# Antibody Fv design against a YdaS family helix-turn-helix protein

The target is a YdaS family helix-turn-helix protein from Xanthomonadaceae.

Target sequence: MQNSSLEQAVQAIGRAVQAAGGQSRFAAAIGVSPQAVAPYFKRGLSPERCPAAEKATGVRCEELRPDLHWIRKRGRVIGYTVLLPQADGDKSTQQAAA

Starting Fv, numbered sequentially along each chain: VH: QVQLVQSGAEVKKPGSSVKVSCKASGGTFSRYSISWVRQAPGQGLEWMGRIILILDLTNYAQKFQGRVTITADESTSTAYMELSSLRSEDTAVYYCASKPYGSSRPPSFEDIWGQGTMVTVSS VL: DIQMTQSPSSLSASVGDRVTITCRASQGIIFLLAWYQQKPGKAPKLLIYDAKKLHTGVPSRFSGSGSGTDFTFTISSLQPEDIATYYCQQSFYDPPTFGGGTKVEIK

Backbone model:
Amino acid sequence: MQNSSLEQAVQAIGRAVQAAGGQSRFAAAIGVSPQAVAPYFKRGLSPERCPAAEKATGVRCEELRPDLHWIRKRGRVIGYTVLLPQADGDKSTQQAAA
Amino acid sequence: QVQLVQSGAEVKKPGSSVKVSCKASGGTFSRYSISWVRQAPGQGLEWMGRIILILDLTNYAQKFQGRVTITADESTSTAYMELSSLRSEDTAVYYCASKPYGSSRPPSFEDIWGQGTMVTVSS
Amino acid sequence: DIQMTQSPSSLSASVGDRVTITCRASQGIIFLLAWYQQKPGKAPKLLIYDAKKLHTGVPSRFSGSGSGTDFTFTISSLQPEDIATYYCQQSFYDPPTFGGGTKVEIK
Repeated sequence: MQNSSLEQAVQAIGRAVQAAGGQSRFAAAIGVSPQAVAPYFKRGLSPERCPAAEKATGVRCEELRPDLHWIRKRGRVIGYTVLLPQADGDKSTQQAAA
Repeated sequence: QVQLVQSGAEVKKPGSSVKVSCKASGGTFSRYSISWVRQAPGQGLEWMGRIILILDLTNYAQKFQGRVTITADESTSTAYMELSSLRSEDTAVYYCASKPYGSSRPPSFEDIWGQGTMVTVSS
Repeated sequence: DIQMTQSPSSLSASVGDRVTITCRASQGIIFLLAWYQQKPGKAPKLLIYDAKKLHTGVPSRFSGSGSGTDFTFTISSLQPEDIATYYCQQSFYDPPTFGGGTKVEIK
């Protein structure tokens, strides 16, 4: 994740933690241990955890991982693509866990 | 711009309850997080609890769990804080504070505060 | 509850002085820290959020720094209107907690 995207993602994780009511409540809402939350401020939230975080906090997947292009069907996240700088300009596609 | 206006000062006897109101204007009420913070005379700020309107969730500081109830009425754009079993050490100014949900990200802390409501608990 | 230890509890300085206030968290709070100004008889006013970000309309003489457990609030050139009590607040752990405050006075 590029530094500018990481800075935005880290701020969004901060808003999500505050919206959930703190580290422990956020961790419970996305199915991780409380100790897992602080590392997200260095690396970003796992793409697989972003839909649960959005459901619990209202902070959108697009804010949590702005480096990814999220795919929605009727408002619901069904996948994402990775926006990578490449020599030929191609983008990679990955599926989000539903 | 959102504004928070609180109910007037109250004098209460020990053992009774107080319910302070916090009316919001100038914004979309359902997008607010409303927190309650108190300050005893000459003392610091103490966070009591919050209601997160968009999530329909309440949280209370452990110290007040069981004595505080925070509610909201969207039809009147008003939040309420009720504190029961009052004691003399509950004498304080009670503030409501909110984060307006207008821009996508800033600020991540409460930046709109009500004027405060003095609650005096004495026999 | 995590404890926020604020130092000093009070200080007295001259107009134009650099004023520094510190806040220490009992556990790491990343950068989820705000600084508030409270004048007598008034509600607190948000000055700085996320440790170092200046709130809209706040004069640039106010600044913040730090992360983890140790945070610093600075007034680069104290003005008469800066007489107030200043509080830090963390919001990484539930419940959010305030520091004990620092009363700033003019000599």

Nothing here is assayed; all structures and effects on binding are model predictions.

Step 1. The variant with lysine in place of VH Arg105 and aspartate in place of VL Ile30 is predicted to bind much worse than the starting design, and has no reliable pose. VH Arg105 only grazes target Arg15 and Glu63, whereas VL Ile30 rests on target Ala38 and Phe41. A charge probably suits that nonpolar patch poorly, though neither mutation is tested alone.

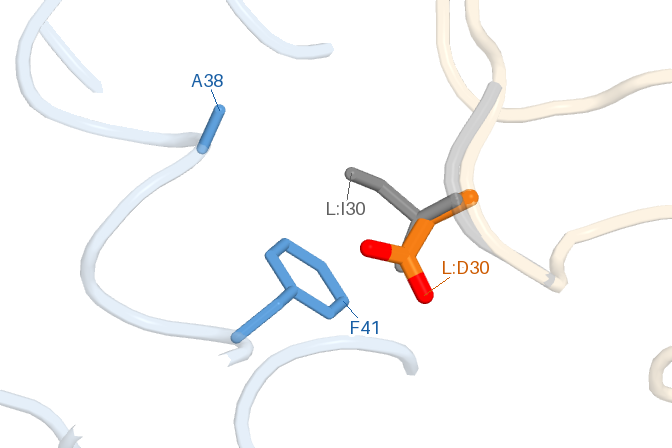
Aspartate (orange) in place of VL Ile30 (gray), with target Ala38 and Phe41 (blue). In every panel, a dashed line is a polar contact in that particular model; some don't hold up in repeat predictions, and the text doesn't count them.

Step 2. With serine in place of VL Leu32, predicted binding is greatly diminished. Leucine lies against Gly14 and Gln18 on a target helix. Glycine leaves room for a neighbor's side chain, and the small, polar serine probably cannot fill it. The model finds no convincing pose.

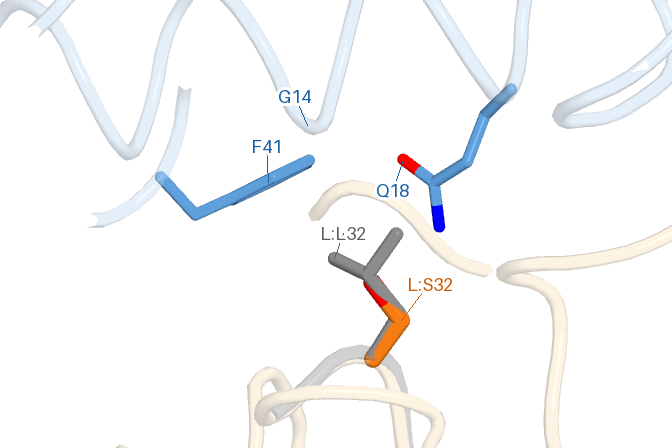
Serine in place of VL Leu32, overlaid on the earlier pose with target Gly14, Gln18 and Phe41.

Step 3. Next come methionine in place of VH Leu55 and tyrosine in place of VL Leu32. The predicted call is sharply reduced binding, with the pose uncertain. VH Leu55 touches target Ala56 in the current lead. Tyrosine may be too bulky for the space over target Gly14, but the methionine could also contribute.

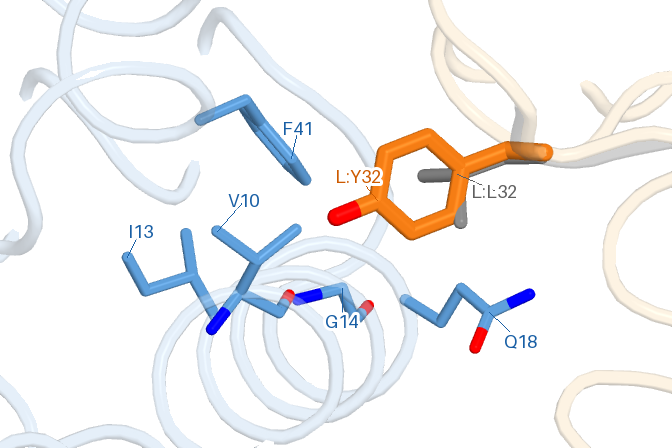
Tyrosine in place of VL Leu32, overlaid on the earlier pose with target Val10, Ile13, Gly14, Gln18 and Phe41.

Step 4. With proline in place of VL Asp94, predicted affinity drops steeply and no dependable pose remains. The aspartate touches target Gly21 and forms a salt bridge with target Arg25. Proline cannot pair with that charge and may also distort CDR-L3.

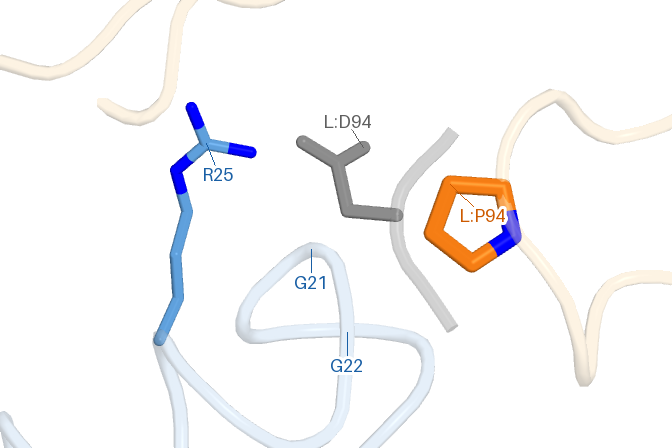
Proline in place of VL Asp94, with target Gly21, Gly22 and Arg25.

Step 5. Glutamine in place of VL Leu32, together with asparagine in place of VL Lys53, is predicted to be highly detrimental. The glutamine touches and hydrogen-bonds to target Gln18 but gives up Gly14, and VL Ser91 stops packing against Gln18. The shorter asparagine loses lysine's hydrogen bond to target Gln11. One new polar contact apparently cannot offset these losses.

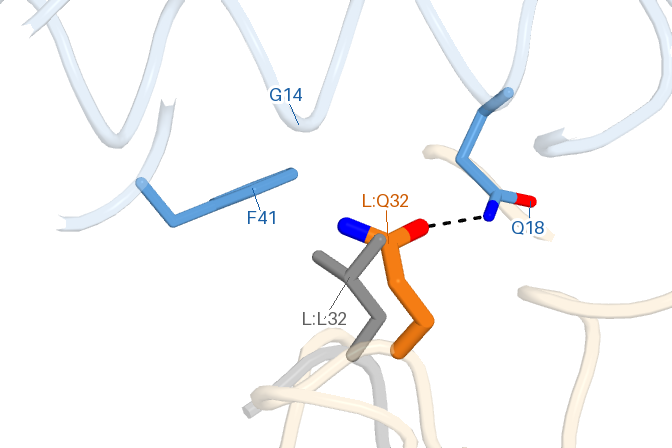
Glutamine in place of VL Leu32, with target Gly14, Gln18 and Phe41.

Step 6. The variant with serine in place of VL Lys53 and glutamine in place of VL Tyr93 is expected to bind far worse. The bond to target Gln11 disappears again, and glutamine trades tyrosine's packing on target Gln23 for a hydrogen bond. Neighboring VL Phe92 loses target Val17, Val37 and Phe41, which suggests that a hydrophobic anchor has been unseated.

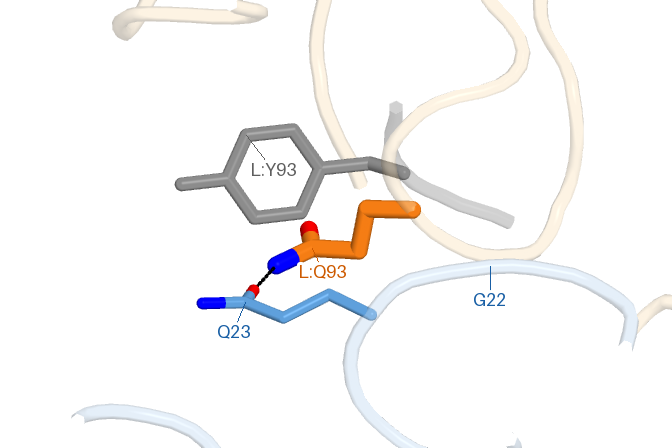
Glutamine in place of VL Tyr93, with target Gly22 and Gln23.

Step 7. With valine in place of VL Phe31, modelled binding is greatly diminished. The ring covers target Val10 and Phe41, while valine makes no lasting contact, probably for lack of reach. The salt bridge from VL Asp94 to target Arg25 also disappears.

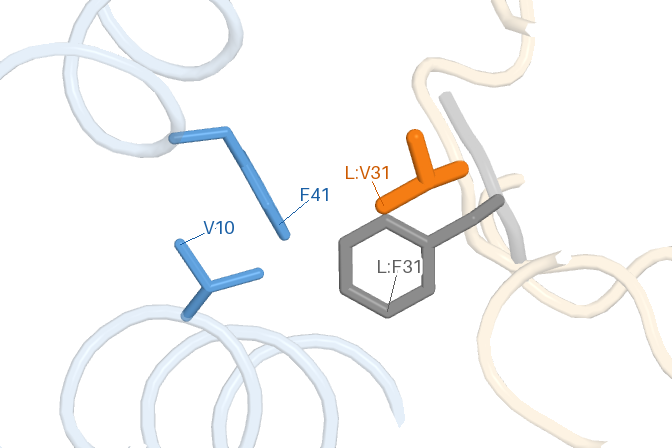
Valine in place of VL Phe31, with target Val10 and Phe41.

Step 8. For tryptophan in place of VL Leu32 and glutamate in place of VL Asp94, the predicted call is much weaker binding, with no trustworthy pose. Tryptophan may crowd the target helix at Gly14. Glutamate keeps the charge, but its extra length could misalign it with target Arg25.

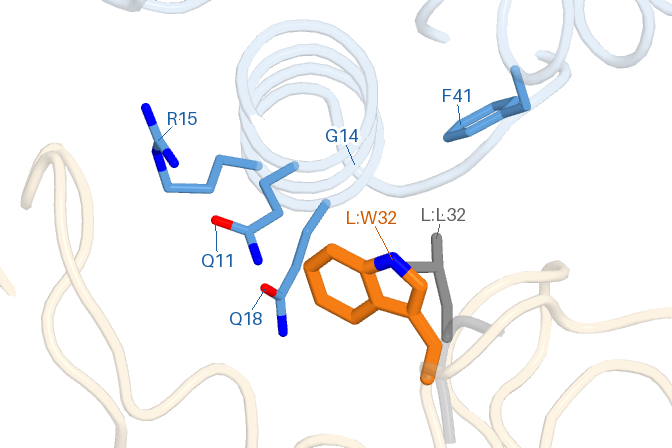
Tryptophan in place of VL Leu32, with target Gln11, Gly14, Arg15, Gln18 and Phe41.

Step 9. With serine in place of VH Leu55 and tyrosine in place of VL Phe92, predicted affinity climbs. Tyrosine keeps the ring's contacts with target Val17, Gln23, Val37 and Phe41 and the backbone-to-backbone hydrogen bond with Gln23, and adds a hydrogen bond to the Ala38 backbone. Serine gives up target Ala56, and VH Arg50 comes near the like-charged target Arg25. The added bond may explain the gain, but the mutations are not separated. Both enter the current lead.

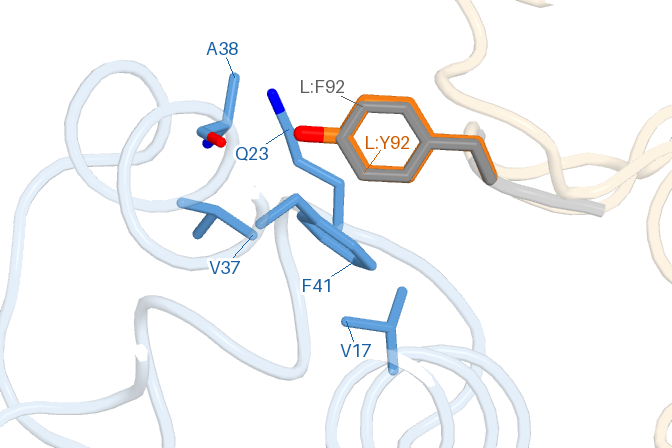
Tyrosine in place of VL Phe92, with target Val17, Gln23, Val37, Ala38 and Phe41.

Step 10. Methionine in place of VL Tyr93 is predicted to be strongly detrimental. Both side chains lie against target Gln23, and VH Arg50 no longer sits close to target Arg25, so the contacts do not explain the drop.

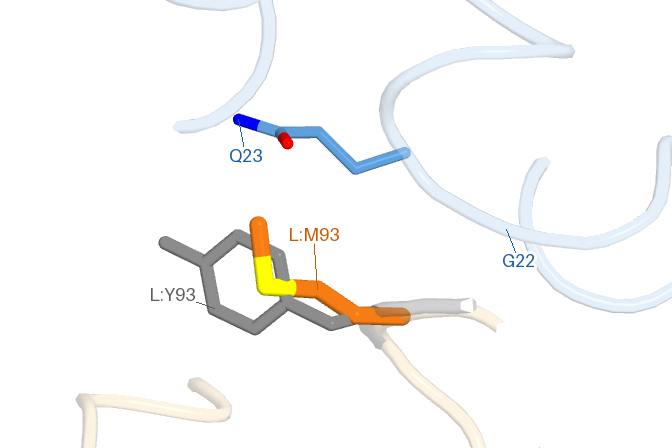
Methionine in place of VL Tyr93, with target Gly22 and Gln23.

Step 11. The variant with serine in place of VL Leu32 and threonine in place of VL Tyr93 probably binds far worse, and the model cannot place it reliably. In the current lead, leucine covers target Gly14, Val17 and Gln18, and tyrosine covers target Gln23. Step 2 suggests that the serine alone could account for this.

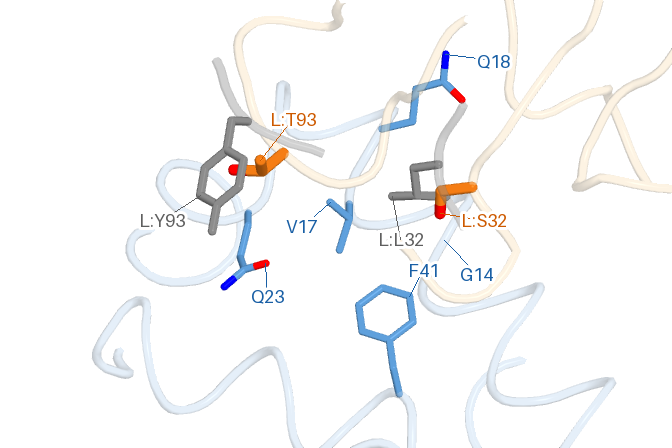
Serine in place of VL Leu32 and threonine in place of VL Tyr93, with target Gly14, Val17, Gln18, Gln23 and Phe41.

Step 12. With tyrosine in place of VH Lys99 and alanine in place of VL Leu32, predicted binding is severely diminished and the pose is unresolved. The lysine only brushes target Gln18. Alanine is nonpolar but probably too small to cover target Gly14 and Val17, although the tyrosine may also interfere.

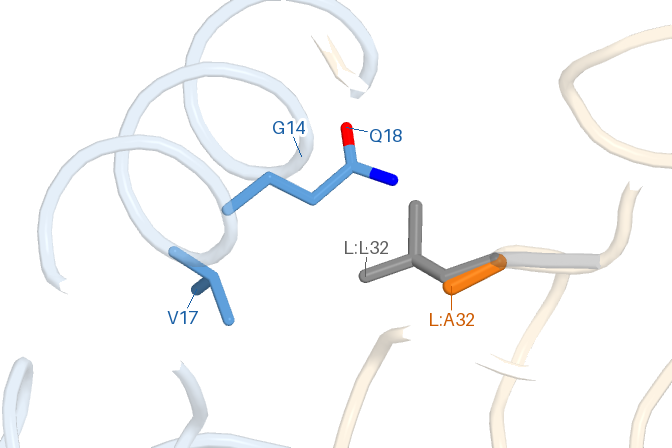
Alanine in place of VL Leu32, overlaid on the earlier pose with target Gly14, Val17 and Gln18.

Step 13. For aspartate in place of VL Ser91 and phenylalanine in place of VL Tyr92, the predicted call is little change. Like serine, aspartate touches and hydrogen-bonds to target Gln18, now through a backbone bond. The bond to target Ala38 goes, as do those from VH Ser108 to Gln18. Possibly in compensation, VH Ile52 and Ile54 reach target Ala19 and Thr57, respectively, and VH Arg50 leaves target Arg25. The current lead stays.

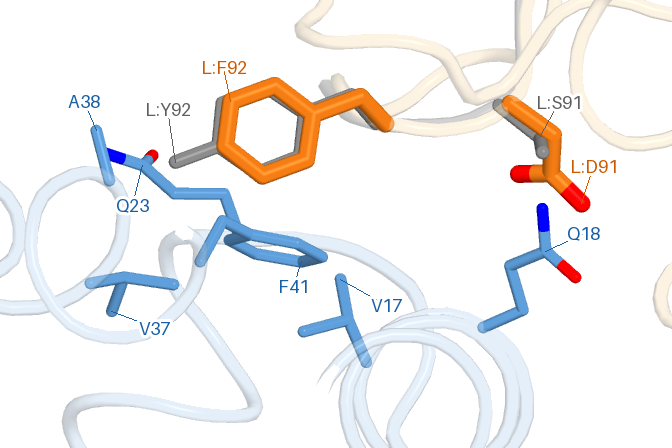
Aspartate in place of VL Ser91 and phenylalanine in place of VL Tyr92, with target Val17, Gln18, Gln23, Val37, Ala38 and Phe41.

Step 14. With leucine in place of VL Ile30 and glycine in place of VL Asp50, predicted affinity falls. Leucine keeps target Phe41 but loses Ala38, and glycine drops a marginal contact with target Gln18. VL Tyr92 loses target Val37, and VH Ser108 its bonds to Gln18. New contacts, from VH Tyr101 to target Gly58 and VL Phe31 to target Gln11, apparently do not compensate.

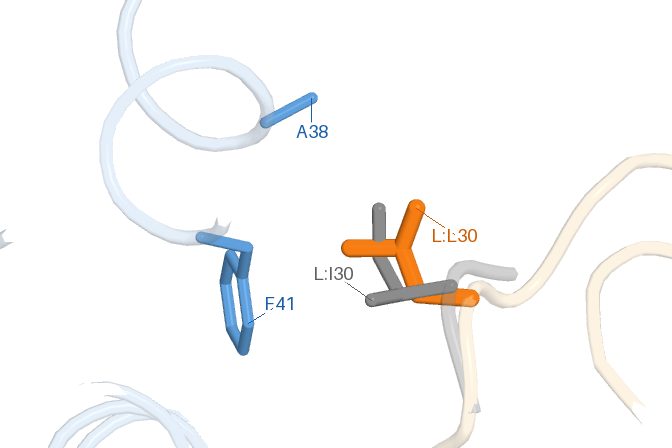
Leucine in place of VL Ile30, with target Ala38 and Phe41.

Step 15. Leucine in place of VL Ser91 is predicted to be beneficial and is carried forward. It packs against target Gln18, even though the hydrogen bonds to that residue from VL Ser91 and VH Ser108 are lost. A larger nonpolar surface against the glutamine may be worth more than those bonds.

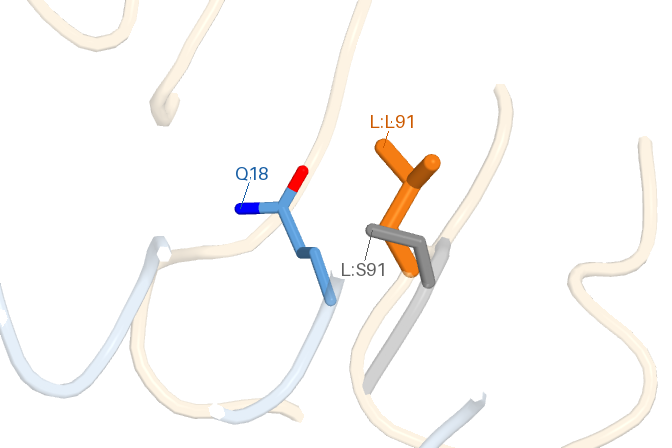
Leucine in place of VL Ser91, with target Gln18.

Step 16. The variant with lysine in place of VH Arg50 and proline in place of VL Asp94 is expected to bind much worse. Where arginine grazes target Gln18 and Gly21, lysine hydrogen-bonds to the Gln18 backbone. Proline touches target Gly22 but forfeits the Arg25 salt bridge, a likely cost given step 4. VH Tyr101 also loses its bond to the target Ala56 backbone, VL Ile30 loses target Ala38, and VL Leu32 loses target Val17.

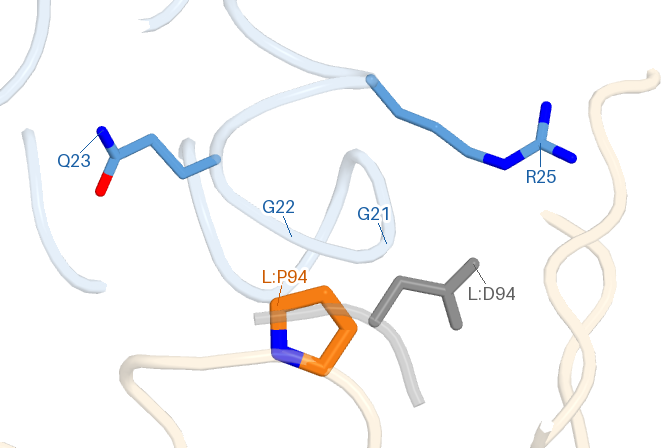
Proline in place of VL Asp94, with target Gly21, Gly22, Gln23 and Arg25.

The best design comes from step 15 and carries VH Ser55, VL Leu91 and VL Tyr92. It is predicted to bind far better than the start, with a confidently modelled interface.

Final Fv: VH: QVQLVQSGAEVKKPGSSVKVSCKASGGTFSRYSISWVRQAPGQGLEWMGRIILISDLTNYAQKFQGRVTITADESTSTAYMELSSLRSEDTAVYYCASKPYGSSRPPSFEDIWGQGTMVTVSS VL: DIQMTQSPSSLSASVGDRVTITCRASQGIIFLLAWYQQKPGKAPKLLIYDAKKLHTGVPSRFSGSGSGTDFTFTISSLQPEDIATYYCQQLYYDPPTFGGGTKVEIK

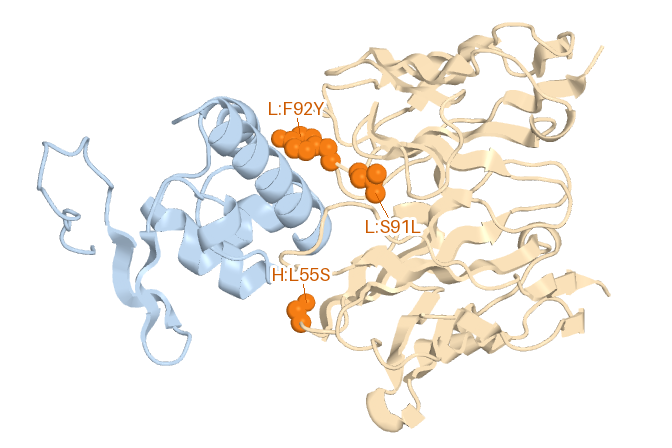
The final complex, with the target pale blue, the binder pale orange and side chains that differ from the start as orange spheres.

The predictions favor nonpolar cover of the target's helices, mostly from VL: Ile30 on target Ala38 and Phe41, Phe31 on Val10 and Phe41, Leu32 on Gly14 and Val17, and Leu91 on Gln18. They favor aromatic rings at VL 92, against target Val17, Gln23, Val37 and Phe41, and at VL 93, against Gln23. The best design also pairs VL Asp94 with target Arg25 and VL Lys53 with target Gln11, although the lysine is never changed alone. VH adds Asn59 on target Arg25, Tyr101 on Ala19, Ala56 and Thr57, and Pro107 on Arg15, none of them varied.

The predictions argue against shrinking VL Phe31, replacing VL Tyr93 or putting proline at VL 94. Every variant lacking VL Leu32 fares much worse, whether the replacement is small, polar or bulky. New hydrogen bonds appear to be a poor trade when they come at the cost of nonpolar packing.